Substitutions in a minibinder against a VapC family toxin

The target is a type II toxin-antitoxin system VapC family toxin from Cytophagales.

Target sequence: MGTAYLLDTNAISKGLRGLFSEDGLAFFRSVVDTEANFSVITRIELLGFNPEDSKTEQTFQLFISEGYEYELTEEIVQATINLRKTVKIKLPDAIIAATALVHKMTLVSDNDTDFLRVPKLKYVNPARL

Starting binder sequence: NHHFPFMVRLMIRMLQVHLAEVLEANGVKVEGPVELSDETMEEIEELSKIFNFKEFVDYIESL

The two are predicted to dock like this:
Amino acid sequence: MGTAYLLDTNAISKGLRGLFSEDGLAFFRSVVDTEANFSVITRIELLGFNPEDSKTEQTFQLFISEGYEYELTEEIVQATINLRKTVKIKLPDAIIAATALVHKMTLVSDNDTDFLRVPKLKYVNPARL
Amino acid sequence: NHHFPFMVRLMIRMLQVHLAEVLEANGVKVEGPVELSDETMEEIEELSKIFNFKEFVDYIESL
């Protein structure tokens, strides 16, 4: 058990919908089969969006119920505050990045624009595999 | 009770929810998770190796 991964909302949505290349999907499967970790922010975003259809919403609900959710702890709050002092990044993304930093996880996302600017954040984009 | 990889567990739950919906649509009250046969479990494990959401939904609806 080497690297632990944290998945953001788009990584989960695209991974489940098959919206990555064969290599990106293989990576997504290997990550979730090891540990499907995500932030409470990702639950809010994934389930709070107006659903396209009941099957998609049901799949997301089941994914959340089977995975491991990281809470917004005081340690993560402080890491988020510090990050936002030095990086122009929207609050949900800052919380997700801070969660990965605090728990020493590699973030899985397709948002290169924001996450490549975060110092010391380990990051993988399945779309570039 | 075996510890399945995440994708297998997700697919099991999706099928169980679908079968419960079909049973309830036919007037059968479902209490608890629908039990799956060994043959169905083996098929889910094979499908999980090449997971495709659309393909798995098609499989579920064919049952």

All structures here are predicted, and every binding outcome is computed from them rather than measured.

Trial 1 makes F6L, L10S and F53W in the starting binder, the initial template. Binder F6 lies against target V32, A36, F63 and E66, with a backbone hydrogen bond to D33. Binder L10 touches target L62 and F63, and binder F53 touches target L16 and T59. Introduced into the template, the substitutions produce a large predicted loss in binding. The variant cannot be placed reliably on the target and is dropped. Smaller side chains at 6 and 10 may leave a hydrophobic patch poorly covered.

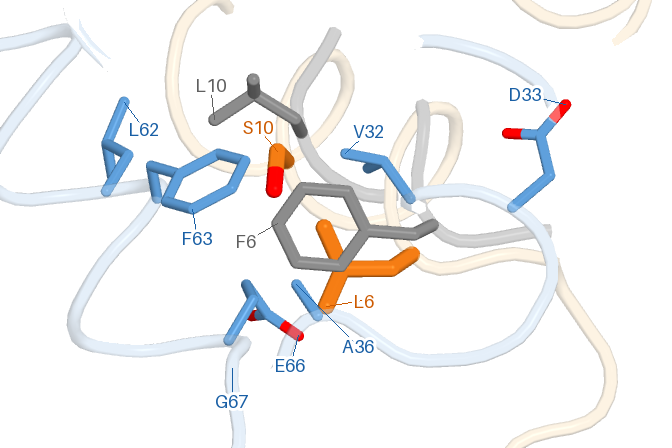
F6L and L10S near target V32, L62 and F63, with old side chains gray, new ones orange and target residues blue. These views use one predicted model apiece and draw its polar contacts as dashes; the description keeps to bonds found in a majority of the models.

Trial 2 combines F6E, R13Q and I50Y. Binder F6 covers the patch around target V32, binder R13 rests on target L62 and E66, and binder I50 grazes target R29. The set makes predicted binding much weaker and is discarded. No dependable bound structure emerges. Glutamate probably suits neither the nonpolar patch nor the acidic target D33 and E66 beside it.

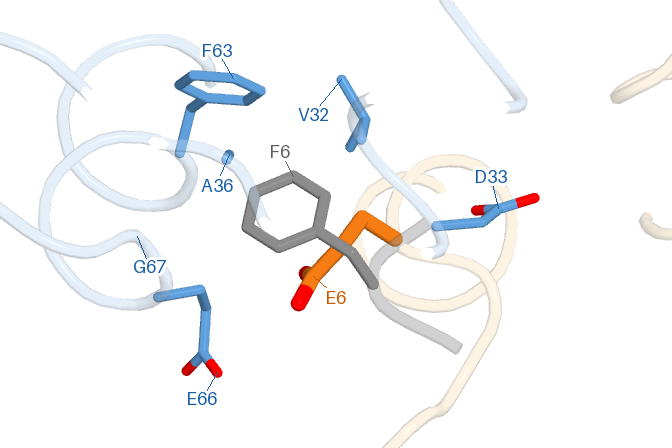
F6E with target V32, D33, F63 and E66.

Trial 3 tests F6W, S48G and K49Q. Binder F6 meets target V32 and F63, while S48 and K49, in the binder's second helix, only brush target R29. The complex with this variant is predicted to be far looser than with the template, which stays. The new contacts are uncertain. Tryptophan may be too bulky for the site, and glycine may destabilize the helix.

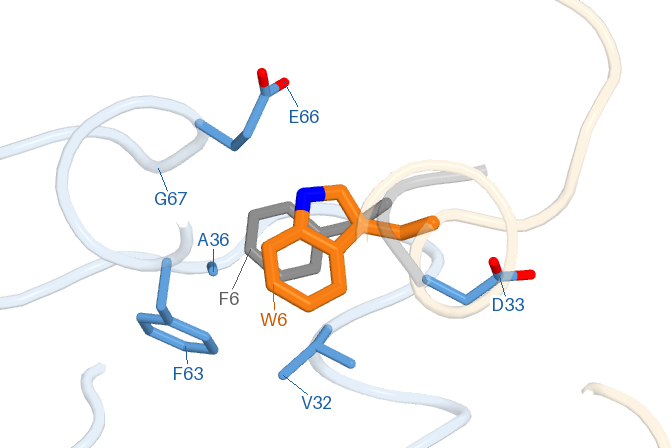
F6W with target V32, A36 and F63.

Trial 4 pairs R13K with S48D. Binder R13 lies along target L62 and E66, and binder S48 has marginal contact with target R29. In the template, the pair produces a predicted loss in binding and is not kept. The binder's placement is unresolved. Lysine preserves the charge, so arginine's reach and broad guanidinium group may matter, though the aspartate could equally be responsible.

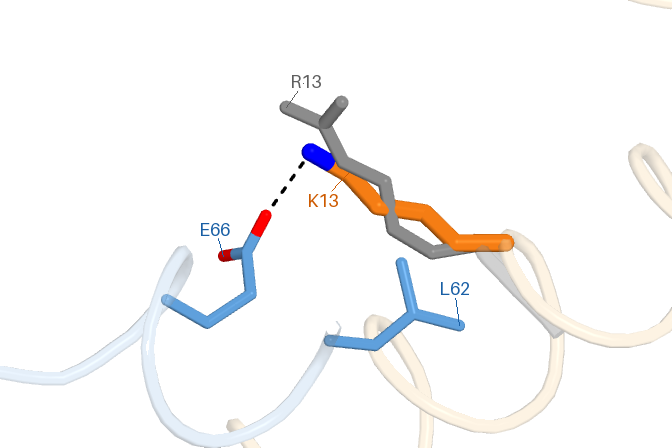
R13K beside target L62 and E66.

Trial 5 makes L10F and V57S. Binder L10 sits on target L62 and F63, and binder V57 leans on target K55. The substitutions make modelled binding weaker, and the template stands. Without a trustworthy structure, two guesses are that the ring fits poorly in leucine's space and that serine gives up nonpolar contact with the lysine's carbon chain.

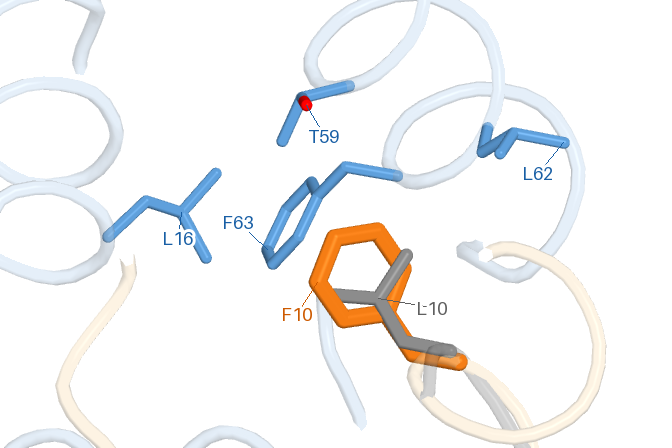
L10F among target L16, T59, L62 and F63.

Trial 6 brings together F6K and R13K. Both original binder residues touch target E66, and the phenylalanine also reaches target V32, A36 and F63. The resulting complex is expected to be much looser than the template's, so neither is retained. No clear binding arrangement is found. Any attraction between lysine at 6 and the nearby acids seems a poor exchange for the ring's packing.

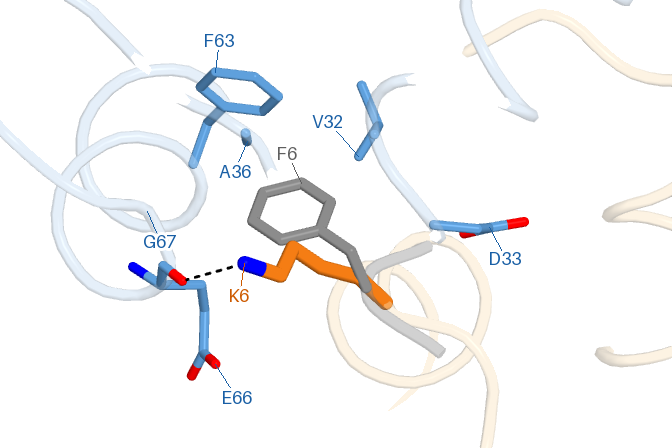
F6K with target V32, D33, F63 and E66.

Trial 7 introduces F6A and V57A, shortening the binder side chains that rest on the target's V32 patch and on its K55, respectively. Together they produce a large computed loss in binding, leaving the template unchanged. The prediction settles on no reliable complex. A methyl group is probably too small to cover the surface that a phenyl ring does.

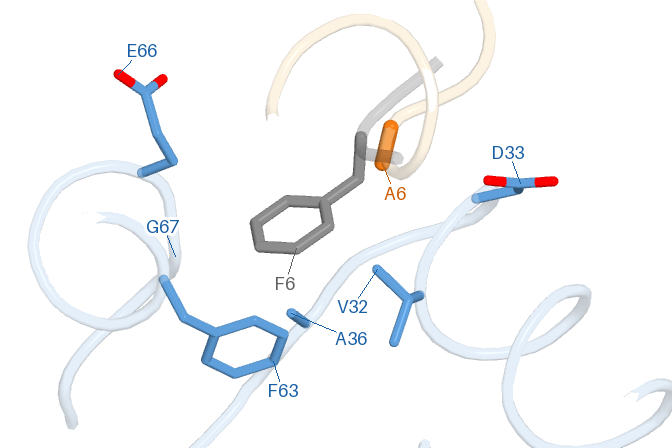
F6A with target V32, A36 and F63.

Trial 8 makes P5H and M14R. Binder P5, in the loop before the first helix, touches target D33, and binder M14, within that helix, touches target L62. The pair makes predicted binding much stronger, and this variant becomes the template. Both new residues keep those contacts, although binder R14 brings its positive charge near target K55. Binder M7 shifts its packing from target V32 and D33 to F28 and R29, and binder R13 gains a hydrogen bond to target S65. Replacing the rigid proline may let the start of the helix settle differently, but neither substitution is tested alone.

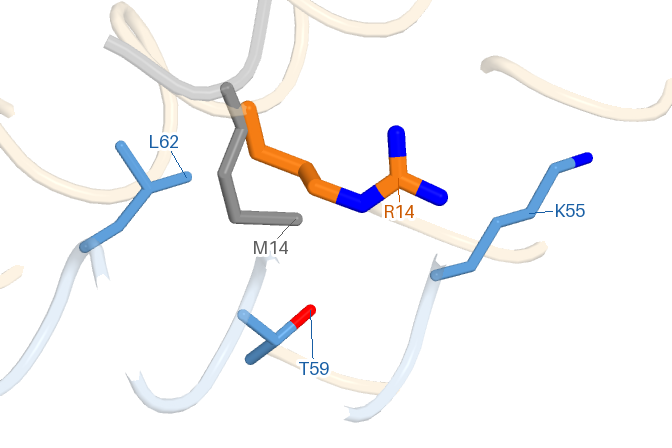
M14R near target K55, T59 and L62.

Trial 9 tests F6Q, R14Y and E21D. Binder F6 occupies its usual patch, binder R14 lies on target L62, and binder E21 hydrogen bonds to target Q58. The modelled complex is likely far looser than with the template, which is retained. Binder Q6 still meets target V32, D33 and E66 and adds a hydrogen bond to the E66 backbone, but loses A36 and F63. Binder Y14 and D21 scarcely reach the target. The extra hydrogen bond apparently cannot offset thinner contact along the helix.

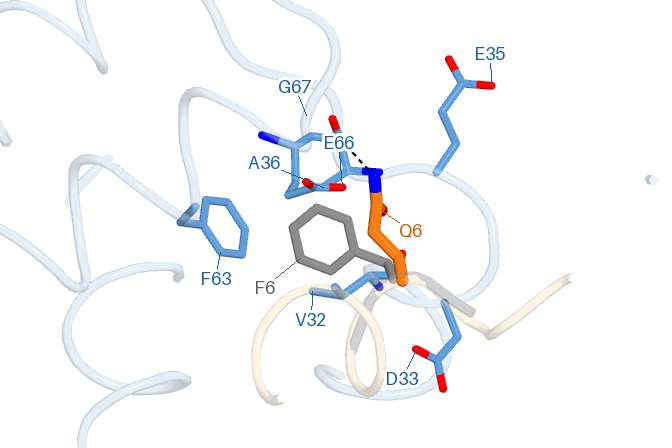
F6Q with target V32, D33, A36, F63 and E66.

Trial 10 combines R14M, F51M and E61L. Binder R14 touches target L62 near K55, binder F51 now only skims target R29, and binder E61 forms a salt bridge with target K55. Introduced into the template, the set produces a predicted gain in binding, and all three are carried forward. Binder M14 spreads across target Q58, T59 and L62, binder L61 rests against target K55, and binder M51 remains peripheral. Binder V17 also reaches target Q58, and binder E21 takes over the salt bridge to target K55. The gain plausibly reflects less charge repulsion and broader packing, with the lysine still paired.

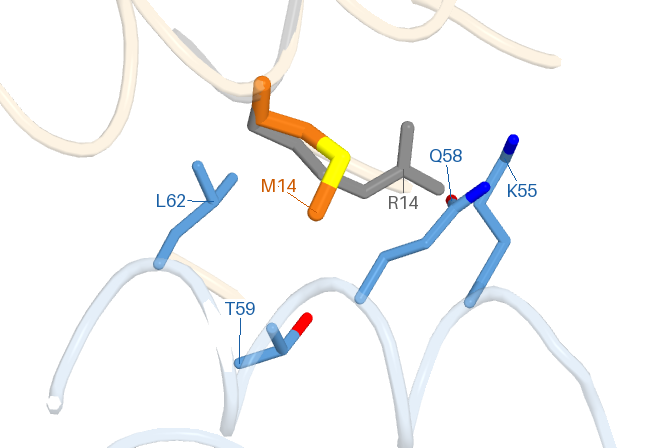
R14M among target K55, Q58, T59 and L62.

Trial 11 makes F6R and F53I. Binder F6 contacts the patch around target V32 and F63, and F53, in the binder's third helix, contacts target L16 and T59. The pair makes computed binding much weaker and is set aside. New contacts cannot be assigned with confidence. Removing both rings probably costs hydrophobic packing at two separate sites.

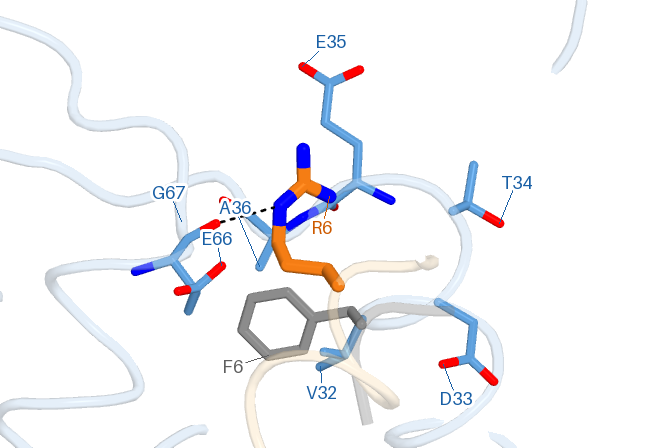
F6R with target V32, D33, A36 and E66.

Trial 12 introduces L10V, N52L and L61F. Binder L10 lies on target L62 and F63, binder N52 lightly touches target G18 and L25, and binder L61 meets target K55. This complex is predicted to be far looser than the template's, and the variant is dropped. Binder V10 touches only target E66, while binder L52 stays marginal and binder F61 keeps target K55. Binder F6 loses its backbone hydrogen bond to target D33, and binder M7 and M14 lose target F28 and Q58, respectively. The shorter, branched valine may miss the hydrophobic surface and shift the helix.

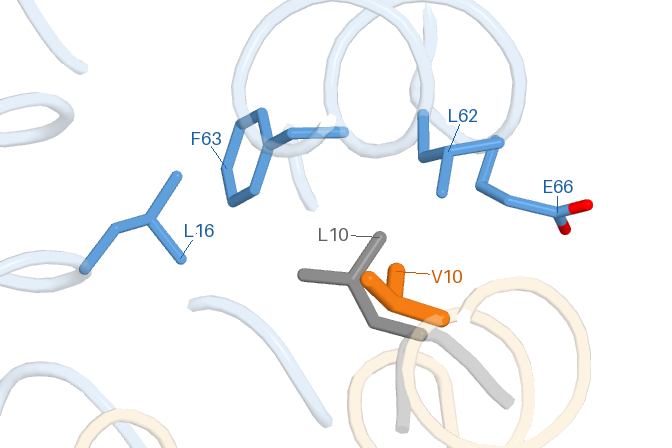
L10V with target L16, L62, F63 and E66.

Trial 13 pairs F6L with K49L. Binder F6 engages target V32, D33, A36, F63 and E66, whereas binder K49 hardly reaches target R29. Placed in the template, the pair produces a predicted loss in binding and is not adopted. Binder L6 keeps target V32 and E66 but loses A36, F63 and the hydrogen bond to D33. Binder V17 also leaves target L62. Since binder L49 remains at the fringe, the likelier cause is that leucine only partly fills the ring's site.

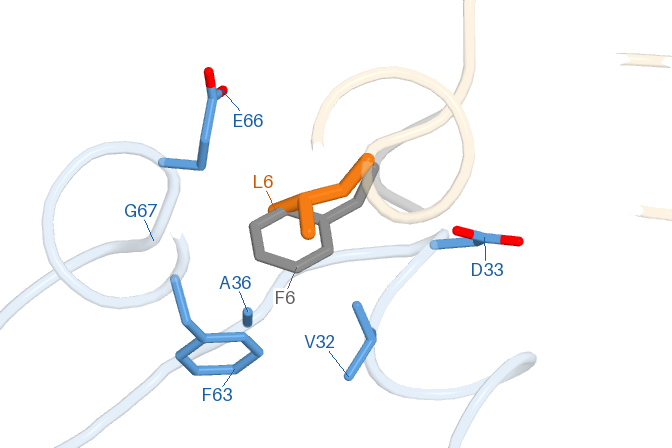
F6L with target V32, D33, A36, F63 and E66.

Trial 14 tests F6L, L10F and M51I. Binder F6 and L10 share target F63 and extend to target V32 and L62, respectively, while binder M51 grazes target R29. The substitutions make predicted binding much weaker, so the template holds. No convincing complex is modelled. Swapping the ring and the leucine preserves their combined hydrophobicity, which suggests that shape at each position matters.

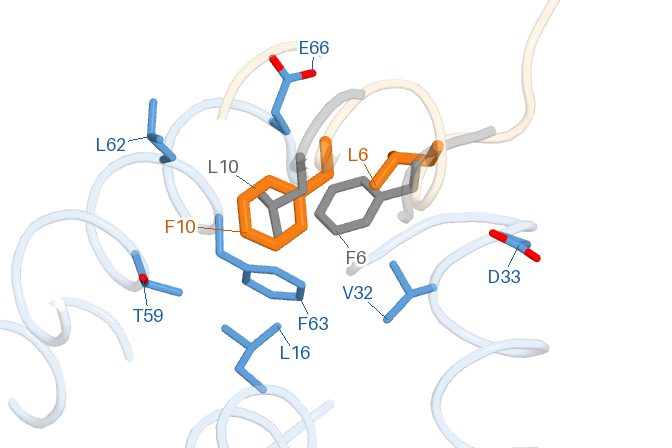
F6L and L10F near target V32, L62 and F63.

Trial 15 makes F6Y, M14R and N52L. Binder F6 sits against target V32, A36 and F63, binder M14 spans target Q58, T59 and L62, and binder N52 brushes target G18 and L25. The complex is expected to be much looser than with the template, and none is kept. Its geometry is uncertain. Tyrosine's hydroxyl may be hard to bury, and arginine may again face target K55. M14R also accompanies the large predicted gain in trial 8, so it is not disqualifying in itself.

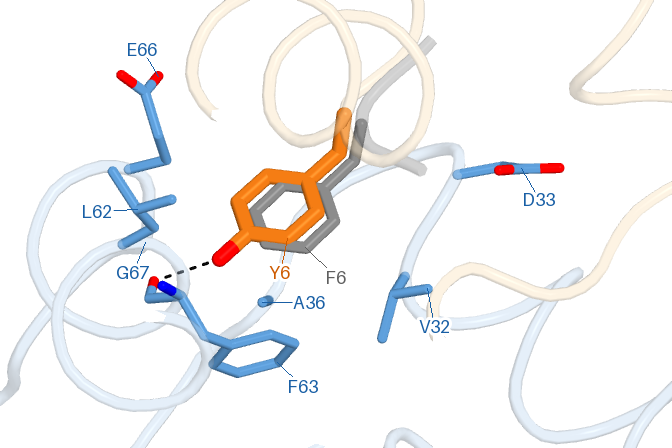
F6Y with target V32, A36, F63 and E66.

Trial 16 reverses two charges with R9E and E21K. Binder R9 forms a salt bridge with target E66, and binder E21 forms one with target K55 while hydrogen bonding to target Q58. Introduced into the template, the reversals produce a large predicted loss in binding and are discarded. No reliable structure shows the new contacts, but both salt bridges probably give way to repulsion between like charges.

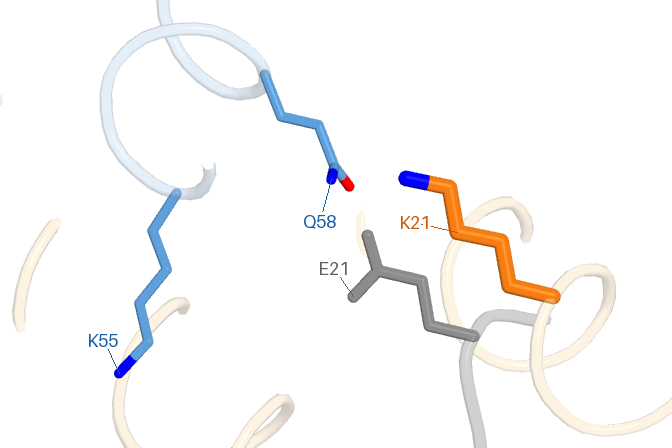
E21K beside target K55 and Q58.

The best design overall is the template from trial 10, predicted to bind far more strongly than the start through a confidently modelled interface. It carries P5H, F51M and E61L, with position 14 back at methionine.

Final binder sequence: NHHFHFMVRLMIRMLQVHLAEVLEANGVKVEGPVELSDETMEEIEELSKIMNFKEFVDYILSL

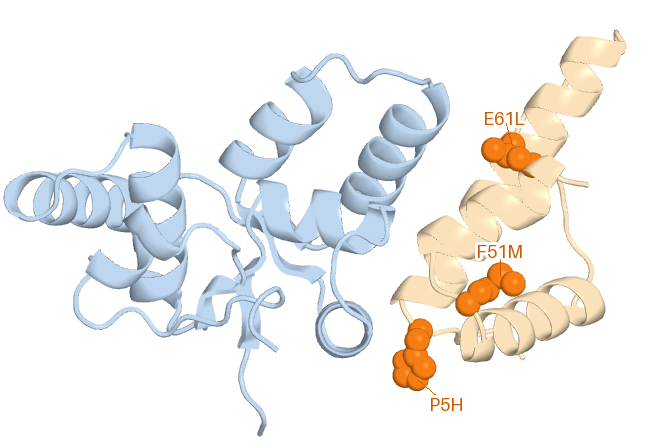
The whole final complex, with the target pale blue, the binder pale orange and side chains that differ from the start as orange spheres.

The predictions favor a binder whose first helix lays a closely fitted hydrophobic stripe on the target: phenylalanine at 6 against target V32, A36 and F63, methionine at 7 against target F28 and R29, leucine at 10 against target L62 and F63, and methionine at 14 and valine at 17 around target Q58 and L62. At the helix's start, binder H5 and the backbone at 6 and 7 engage target D33.

They also favor complementary charges, with arginines at binder 9 and 13 facing target E66 and glutamate at 21 facing target K55. From the other helices, binder F53 covers target L16 and T59, binder K54 and L61 rest on target R17 and K55, respectively, and binder S48 hydrogen bonds to target R29.

Because substitutions always come in groups, each preference is an inference. The most consistent is to keep binder F6, since every variant replacing it, whether with a smaller, polar, charged or larger aromatic residue, is predicted to bind more weakly. The predictions also argue against replacing binder L10, R13 or F53, and against reversing the charges at 9 and 21.